# Designing a minibinder for a DDE-type integrase/transposase/recombinase

Target, a DDE-type integrase/transposase/recombinase from Actinomycetes: GKVSYIAENLLNRNFTPDKPNIAWVSDVTEFRVCGTKVYLSPIMDLYDRTILSYELSLSPNTTFTAKSLRDAMSWHAPAEGLIVHTDQGFQYQHSSWKKLIEG

Starting minibinder: QRYLKVPIRISDGKKLVFKFPLKPANTEEEEEENLKKIAKEIAKVLKKYAKEYKGSKVDEQIKELVEIFDEESDKLSLIQLATYLIILGEILNQ

Computed backbone of the complex, before any changes:
């Protein structure tokens, strides 16, 4: 379907929207600095590859990923058609991000 | 022309935006070349800051960040490459 096609293109780096705030990507990155694991949740707009927001955490939970997404949405006010793709596929597409915004 | 743009805030209140040109890529090979070029530019930035902050309280953290990046950069997506600049900013803000 439409969601599956868009997700595949985002993974393959073939999708560049024709204007900002059509498609964002996030990928939680784990790294270790001086013996401590740190997790980073950045949000990037695929239109111009700008990092819109990010959040750090010492644990890989949904709180810091929701915060980075909420900050990006607050600062850039995307329309309801926004697609957000994560390393978990569709979990922030359409309905997931709307619940985050509304709740 | 598009750019990878990574805005960060430095502890002295300044804001930095790292920008790296991205060429259009129509094939997987062209995209891989873009990623390799970006990775090399990020490595230069990380090493520049390692030199600038030598002997400071964050010296070892930046050195370790450089080492990890040198080992892992070949495997990273564009957004993952950008995270190393974000982490640099967080180190500098301590």
């Amino acid at each position: 379907g439409k969601v599956s096609y868009i997700a595949e293109n985002l993974l393959n780096r073939n999708f560049t929207p024709d204007k900002p705030n059509i498609a964002w990507v996030s990928d939680v990155t784990e790294f270790r600095v001086c013996g401590t694991k740190v997790y980073l949740s950045p949000i990037m707009d695929l239109y111009d590859r700008t990092i819109l927001s990010y959040e750090l955490s010492l644990s890989p939970n949904t709180t810091f990923t929701a915060k980075s997404l909420r900050d990006a949405m607050s600062w850039h006010a995307p329309a309801e058609g926004l697609i957000v793709h994560t390393d978990q596929g569709f979990q922030y597409q359409h309905s997931s991000w709307k619940k985050l915004i509304e709740g | 022309q598009r750019y990878l743009k990574v805005p960060i805030r430095i502890s002295d209140g300044k804001k930095l935006v790292f920008k790296f040109p991205l060429k259009p890529a129509n094939t997987e090979e062209e995209e891989e070349e873009n990623l390799k070029k970006i990775a090399k530019e990020i490595a230069k930035v990380l090493k520049k800051y390692a030199k600038e902050y030598k002997g400071s309280k964050v010296d070892e953290q930046i050195k370790e960040l450089v080492e990890i990046f040198d080992e892992e950069s070949d495997k990273l997506s564009l957004i993952q490459l950008a995270t190393y600049l974000i982490i640099l900013g967080e180190i500098l803000n301590q």

All structures and binding outcomes here are computer predictions, not measurements.

## 1. R2K/A82Y/E90N

Problem: Binder loop residue R2 contacts target T16 and hydrogen-bonds to Y47's backbone. On binder helix 3, A82 meets target I51 and E90 meets L56. Is R2K/A82Y/E90N predicted to bind more firmly than the incumbent, our best design so far?

Solution: No, less firmly, so the changes are dropped. No reliable binding mode emerges, and no single change can be blamed.

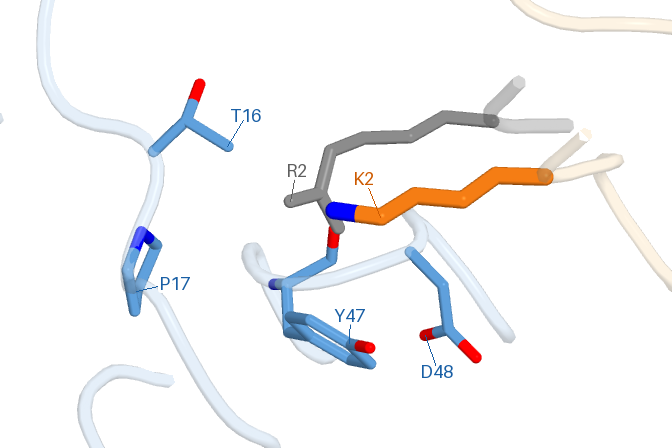
R2K near target T16, Y47 and D48, with the old side chain gray, the new one orange and target residues blue. The close-ups each come from a single predicted structure, whose polar contacts are dashed; the text goes by what most predictions agree on, which may be fewer bonds.

## 2. Q61L

Problem: Q61, on binder helix 2, rests against target V33 and C34. Should Q61L keep, gain or lose binding?

Solution: It is likely to lose binding, and its placement becomes uncertain. Glutamine's polar tip may suit this spot better than a branched hydrocarbon.

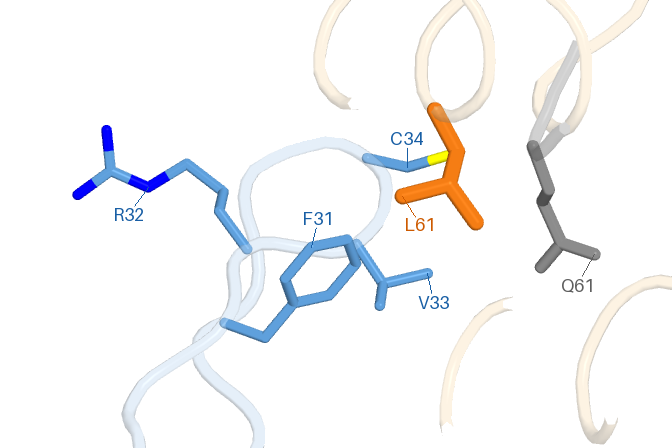
Q61L near target V33 and C34.

## 3. Q80K

Problem: Q80, on binder helix 3, hydrogen-bonds to target D27. Is Q80K a predicted stronger binder, a weaker one, or no change?

Solution: No change, so glutamine stays. Lysine forms a salt bridge with D27, perhaps just trading one polar interaction for another of similar worth.

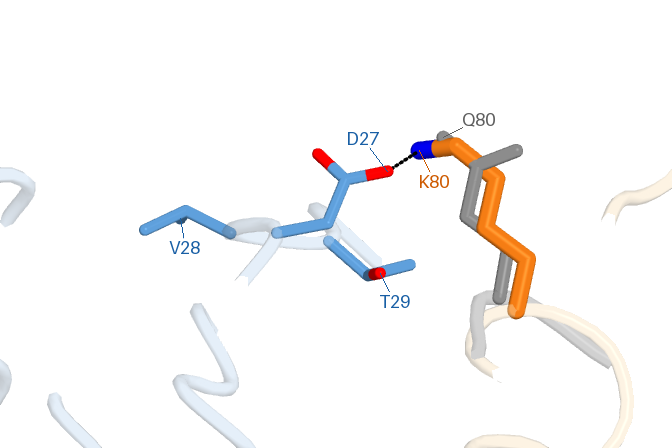
Q80K near target D27, V28 and T29.

## 4. I79L

Problem: I79, on binder helix 3, nestles against target V25, S26, P42 and M44. Which way does I79L move predicted binding?

Solution: Neither way, and isoleucine stays. Leucine keeps those neighbors and adds D27, while binder P7 loses target I51 and binder E31 stops packing against R13. The patch seems to accept either isomer.

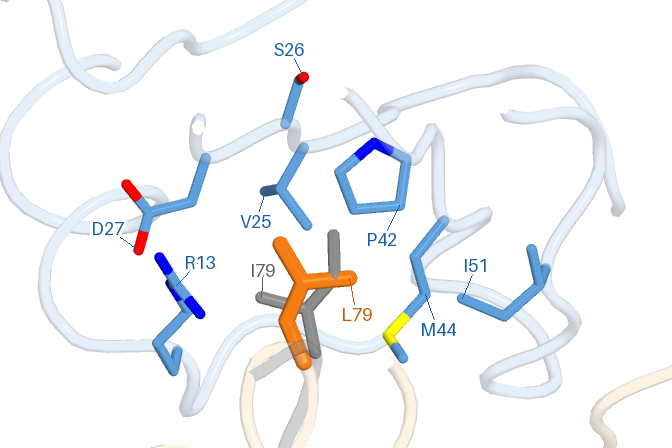
I79L among target V25, S26, D27, P42 and M44.

## 5. I68Y

Problem: I68, on binder helix 2, only grazes target R32. Does I68Y improve predicted binding?

Solution: No, it declines, and the complex cannot be modelled with confidence. The ring may be too bulky here, though no contacts confirm that.

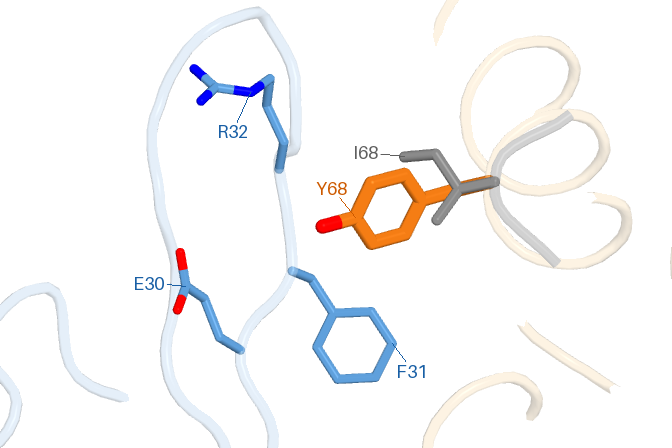
I68Y near target E30, F31 and R32.

## 6. E28I

Problem: E28, on binder helix 1, has no lasting target contact. With E28I alone, would predicted binding remain the same?

Solution: Yes, about the same, so glutamate stays. Isoleucine finds no steady partner either, which probably explains the indifference.

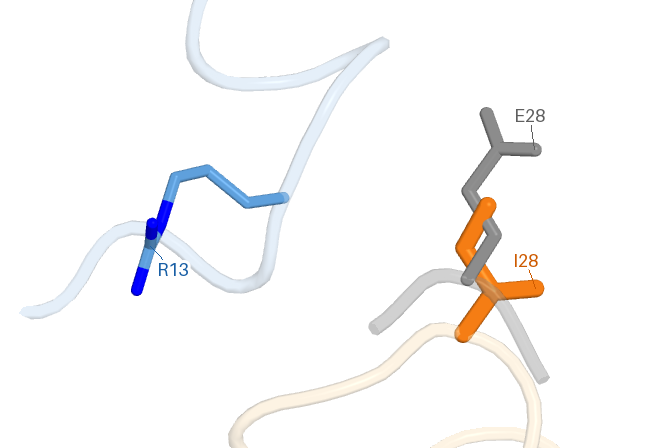
E28I with target R13.

## 7. E64L/L78M/A82L

Problem: E64, on binder helix 2, touches target V33 and hydrogen-bonds to C34's backbone. On binder helix 3, L78 meets target M44 and R49, and A82 meets I51. Is E64L/L78M/A82L predicted to hold the target more firmly?

Solution: No, less firmly, with no dependable arrangement. Leucine cannot make E64's side-chain hydrogen bond, but crowding at 82 or the change at 78 could also be responsible.

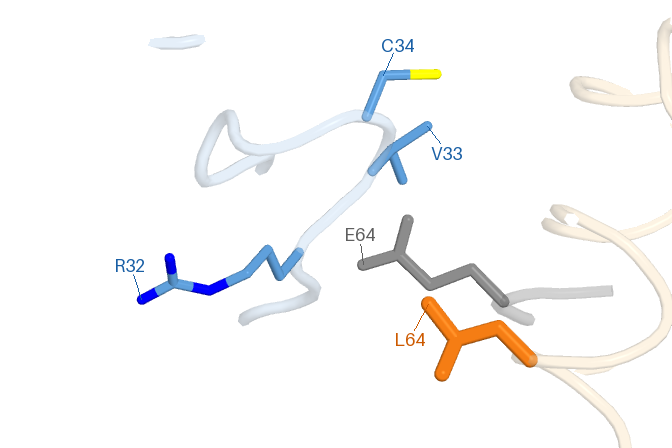
E64L near target R32, V33 and C34.

## 8. V6I

Problem: V6, on the binder's first strand, leans on target I51. Do we expect V6I to keep, gain or lose binding?

Solution: A loss is likely, and docking becomes unreliable. The extra carbon might disturb the neighboring pairing of binder and target backbones, but the contacts leave the cause open.

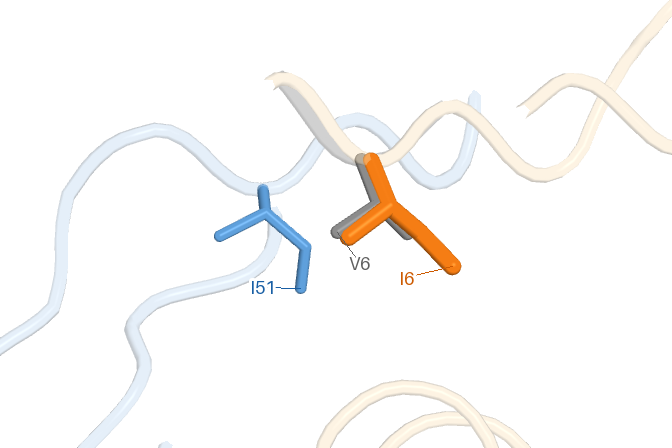
V6I beside target I51.

## 9. I86L

Problem: I86, on binder helix 3, lies against target L40 and Y54. Does I86L sort as stronger, weaker or unchanged in predicted binding?

Solution: Unchanged, so the incumbent stands. Leucine also reaches target I51, and binder E90 now packs against and hydrogen-bonds to Y54, but binder E64 slips off V33. These shifts may cancel.

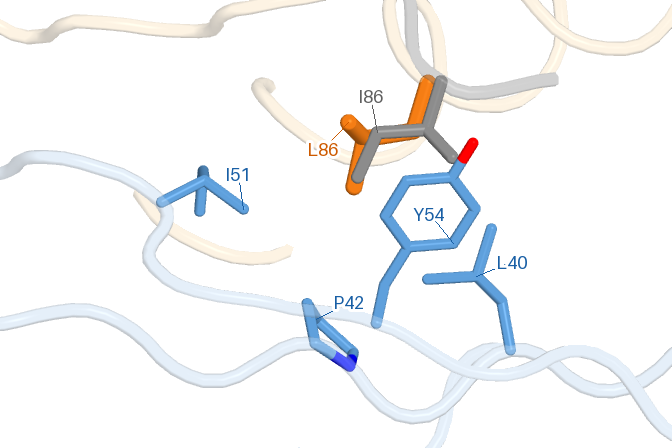
I86L near target L40, I51 and Y54.

## 10. I87L

Problem: I87, on binder helix 3, contacts target F31 and L40. In which direction does I87L take predicted binding?

Solution: Upward, making this variant the incumbent. Leucine keeps F31 and loses L40, so added contacts do not explain the gain. Branching farther from the backbone may suit the helix or this hydrophobic patch better.

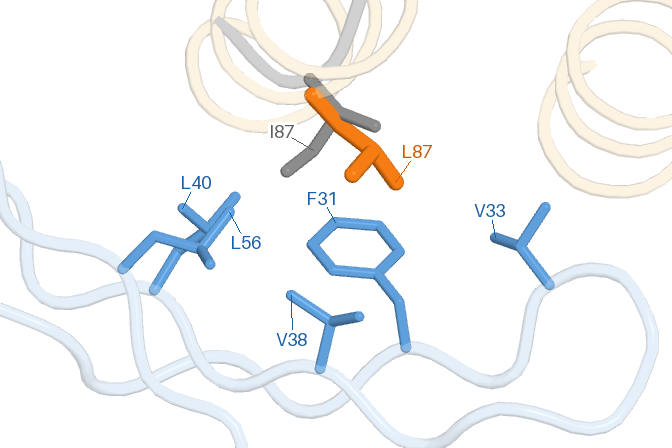
I87L near target F31, V38 and L40.

## 11. T83W

Problem: T83, on binder helix 3, sits against target T29, F31 and P42. Is modelled binding improved by T83W?

Solution: No, it falls sharply, leaving no credible complex. Threonine is small and closely surrounded, so tryptophan probably cannot fit.

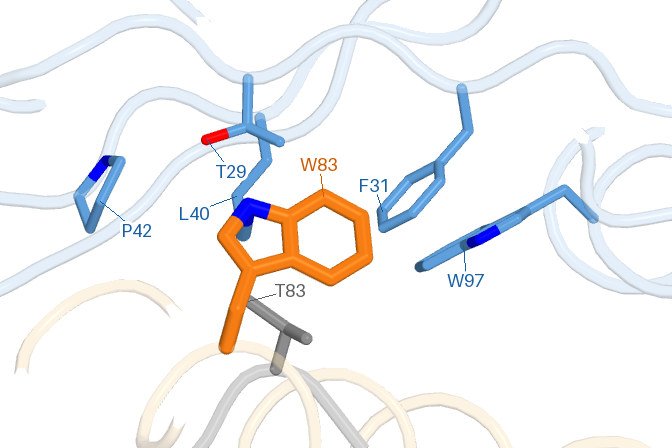
T83W among target T29, F31, L40 and P42.

## 12. E90V

Problem: In the incumbent, binder E90 merely brushes target Y54 and L56. Would E90V leave predicted binding the same?

Solution: Yes, roughly, and glutamate stays. Valine settles against L56, but a small hydrophobic contact here apparently adds little.

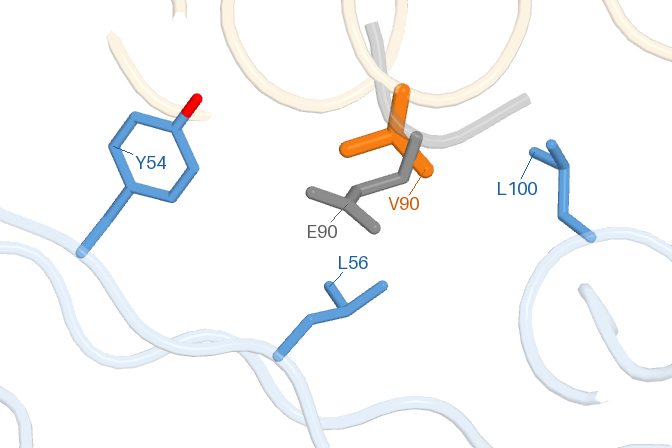
E90V near target Y54 and L56.

## 13. K5L

Problem: K5, on the binder's first strand, forms a salt bridge with target D48, touches T50 and pairs its backbone with R49 and I51. Does K5L give a firmer predicted grip?

Solution: No, a looser one. Leucine retains the T50 contact and I51 pairing but loses the salt bridge and the backbone bond to R49. Either loss could contribute.

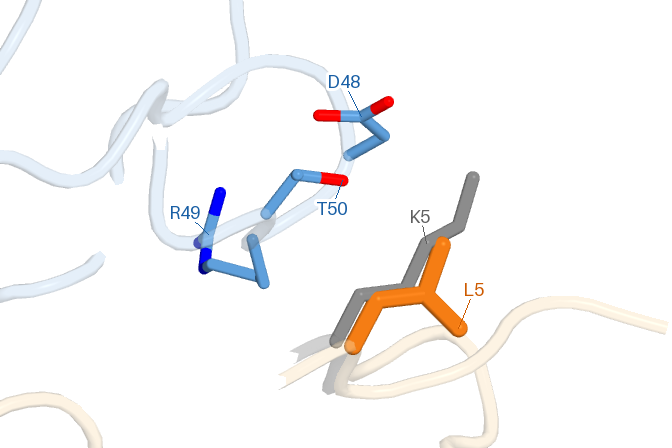
K5L beside target D48, R49 and T50.

## 14. E64D

Problem: Binder E64 now touches target V33 and C34 and hydrogen-bonds to C34's backbone. Is E64D expected to keep, gain or lose binding?

Solution: It is likely to gain, and it joins I87L in the incumbent. Aspartate keeps V33 and the hydrogen bond, while binder L87 picks up target V38. The shorter acid may let the helices sit closer to the target.

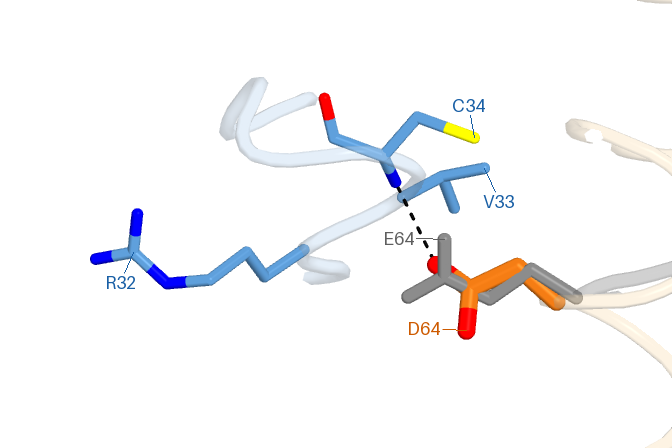
E64D near target R32, V33 and C34.

## 15. Q80K

Problem: Binder Q80 still hydrogen-bonds to target D27. In this new background, is Q80K predicted to be stronger, weaker or no different?

Solution: No different, and glutamine again stays. Lysine packs against D27 and forms a salt bridge, but the cost of stripping water from both charges may offset their attraction.

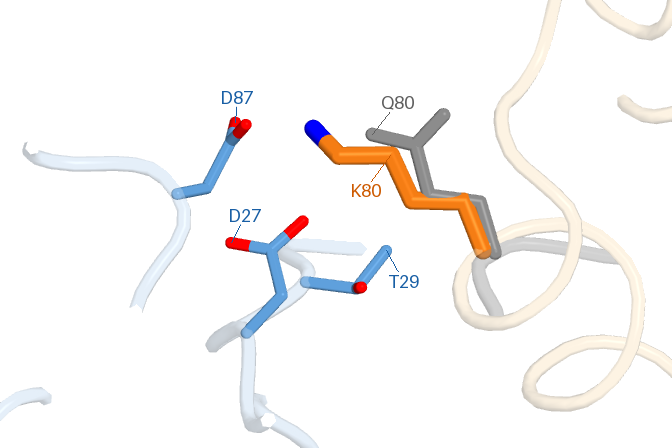
Q80K near target D27, T29 and D87.

## 16. I68Q

Problem: Binder I68 now rests on target V33. Which way does predicted binding go with I68Q?

Solution: Downward, so isoleucine stays. Glutamine lies against target R32 and hydrogen-bonds to its backbone. Binder L65, I86 and E90 gain contacts with target F31, I51 and Y54, respectively, while binder E31 loses R13 and L87 loses V38. Giving up hydrophobic packing at V33 and V38 may outweigh the gains.

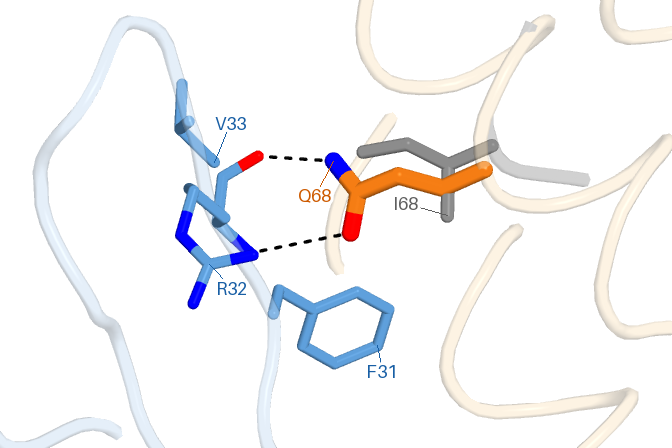
I68Q near target F31, R32 and V33.

## 17. Q61A

Problem: Binder Q61 still lies against target V33 and C34. Does Q61A improve on the incumbent's predicted binding?

Solution: No, binding declines. Alanine hardly reaches either residue, and binder L87 loses target V38. Since leucine also fared worse, both glutamine's reach and its polarity may matter.

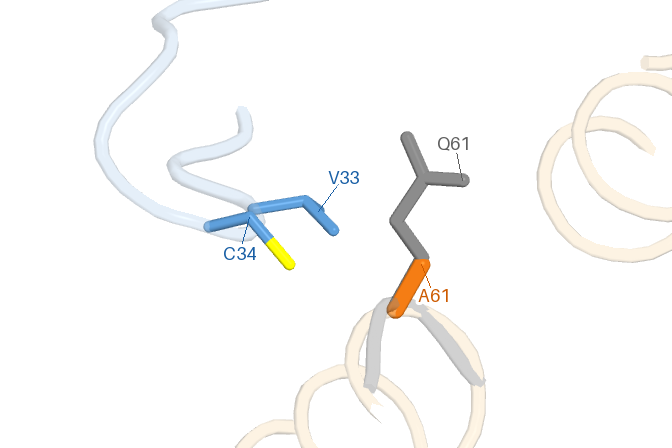
Q61A near target V33 and C34.

## 18. I68Q/I86L/L87F

Problem: Binder I68 meets target V33, I86 meets L40 and Y54, and L87 meets F31 and V38. With I68Q/I86L/L87F, would predicted binding remain the same?

Solution: No, it would increase, and this variant becomes the incumbent. Binder F87 spans target F31, V33, V38 and L56, and L86 adds I51. Q68 lies against target R32 and hydrogen-bonds to the backbones of E30 and R32.

Elsewhere, binder L65 meets target F31, E72 forms a salt bridge with R32, and S77 hydrogen-bonds to D27. Binder K5 loses D48 and T50, and V6 loses I51.

Earlier, I68Q alone was worse and I86L neutral. Phenylalanine may supply the V33 and V38 packing that I68Q cost, but L87F is never tested alone, so credit belongs to the combination.

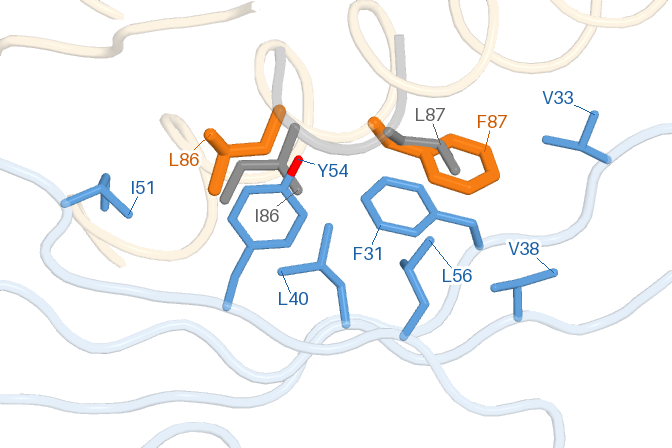
L87F and I86L near target F31, V33, V38, L40, I51, Y54 and L56.

## What this target wants

The best design carries E64D/I68Q/I86L/I87F relative to the start. Its predicted binding is far better, and its interface is modelled with confidence.

Final minibinder: QRYLKVPIRISDGKKLVFKFPLKPANTEEEEEENLKKIAKEIAKVLKKYAKEYKGSKVDEQIKDLVEQFDEESDKLSLIQLATYLLFLGEILNQ

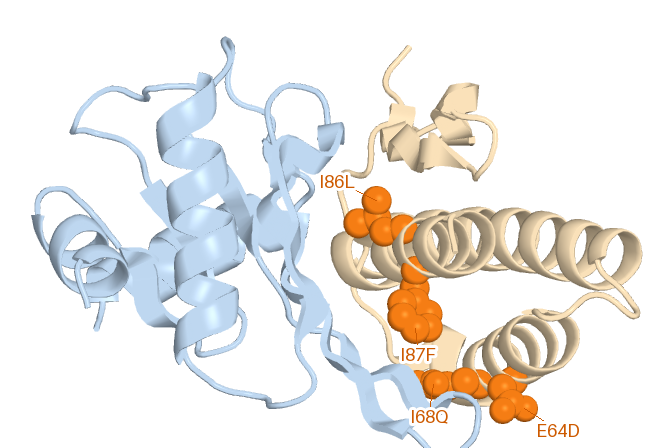
The final complex, with the target pale blue, the binder pale orange and side chains differing from the start as orange spheres.

The predictions favor a largely hydrophobic face on binder helix 3. Isoleucine or leucine suits 79, against target V25, P42 and M44, and 86, against L40 and Y54. A small residue suits 83, where threonine hydrogen-bonds to target T29. At 87, leucine beats isoleucine, and the best combination uses phenylalanine to span target F31, V33, V38 and L56.

On binder helix 2, they favor polar side chains along target E30 to C34: glutamine at 61, aspartate at 64, and glutamine at 68 only alongside L86 and F87. They also favor keeping binder K5, whose backbone pairs with target R49, and V6, although K5's salt bridge is absent from the best design.

The predictions argue against tryptophan at binder position 83, tyrosine at 68, leucine or alanine at 61, leucine at 5 and isoleucine at 6. Larger residues at 82 appear only in weaker combinations, so they remain suspect but unproven. Lysine at 80, valine at 90 and isoleucine at 28 bring no predicted benefit.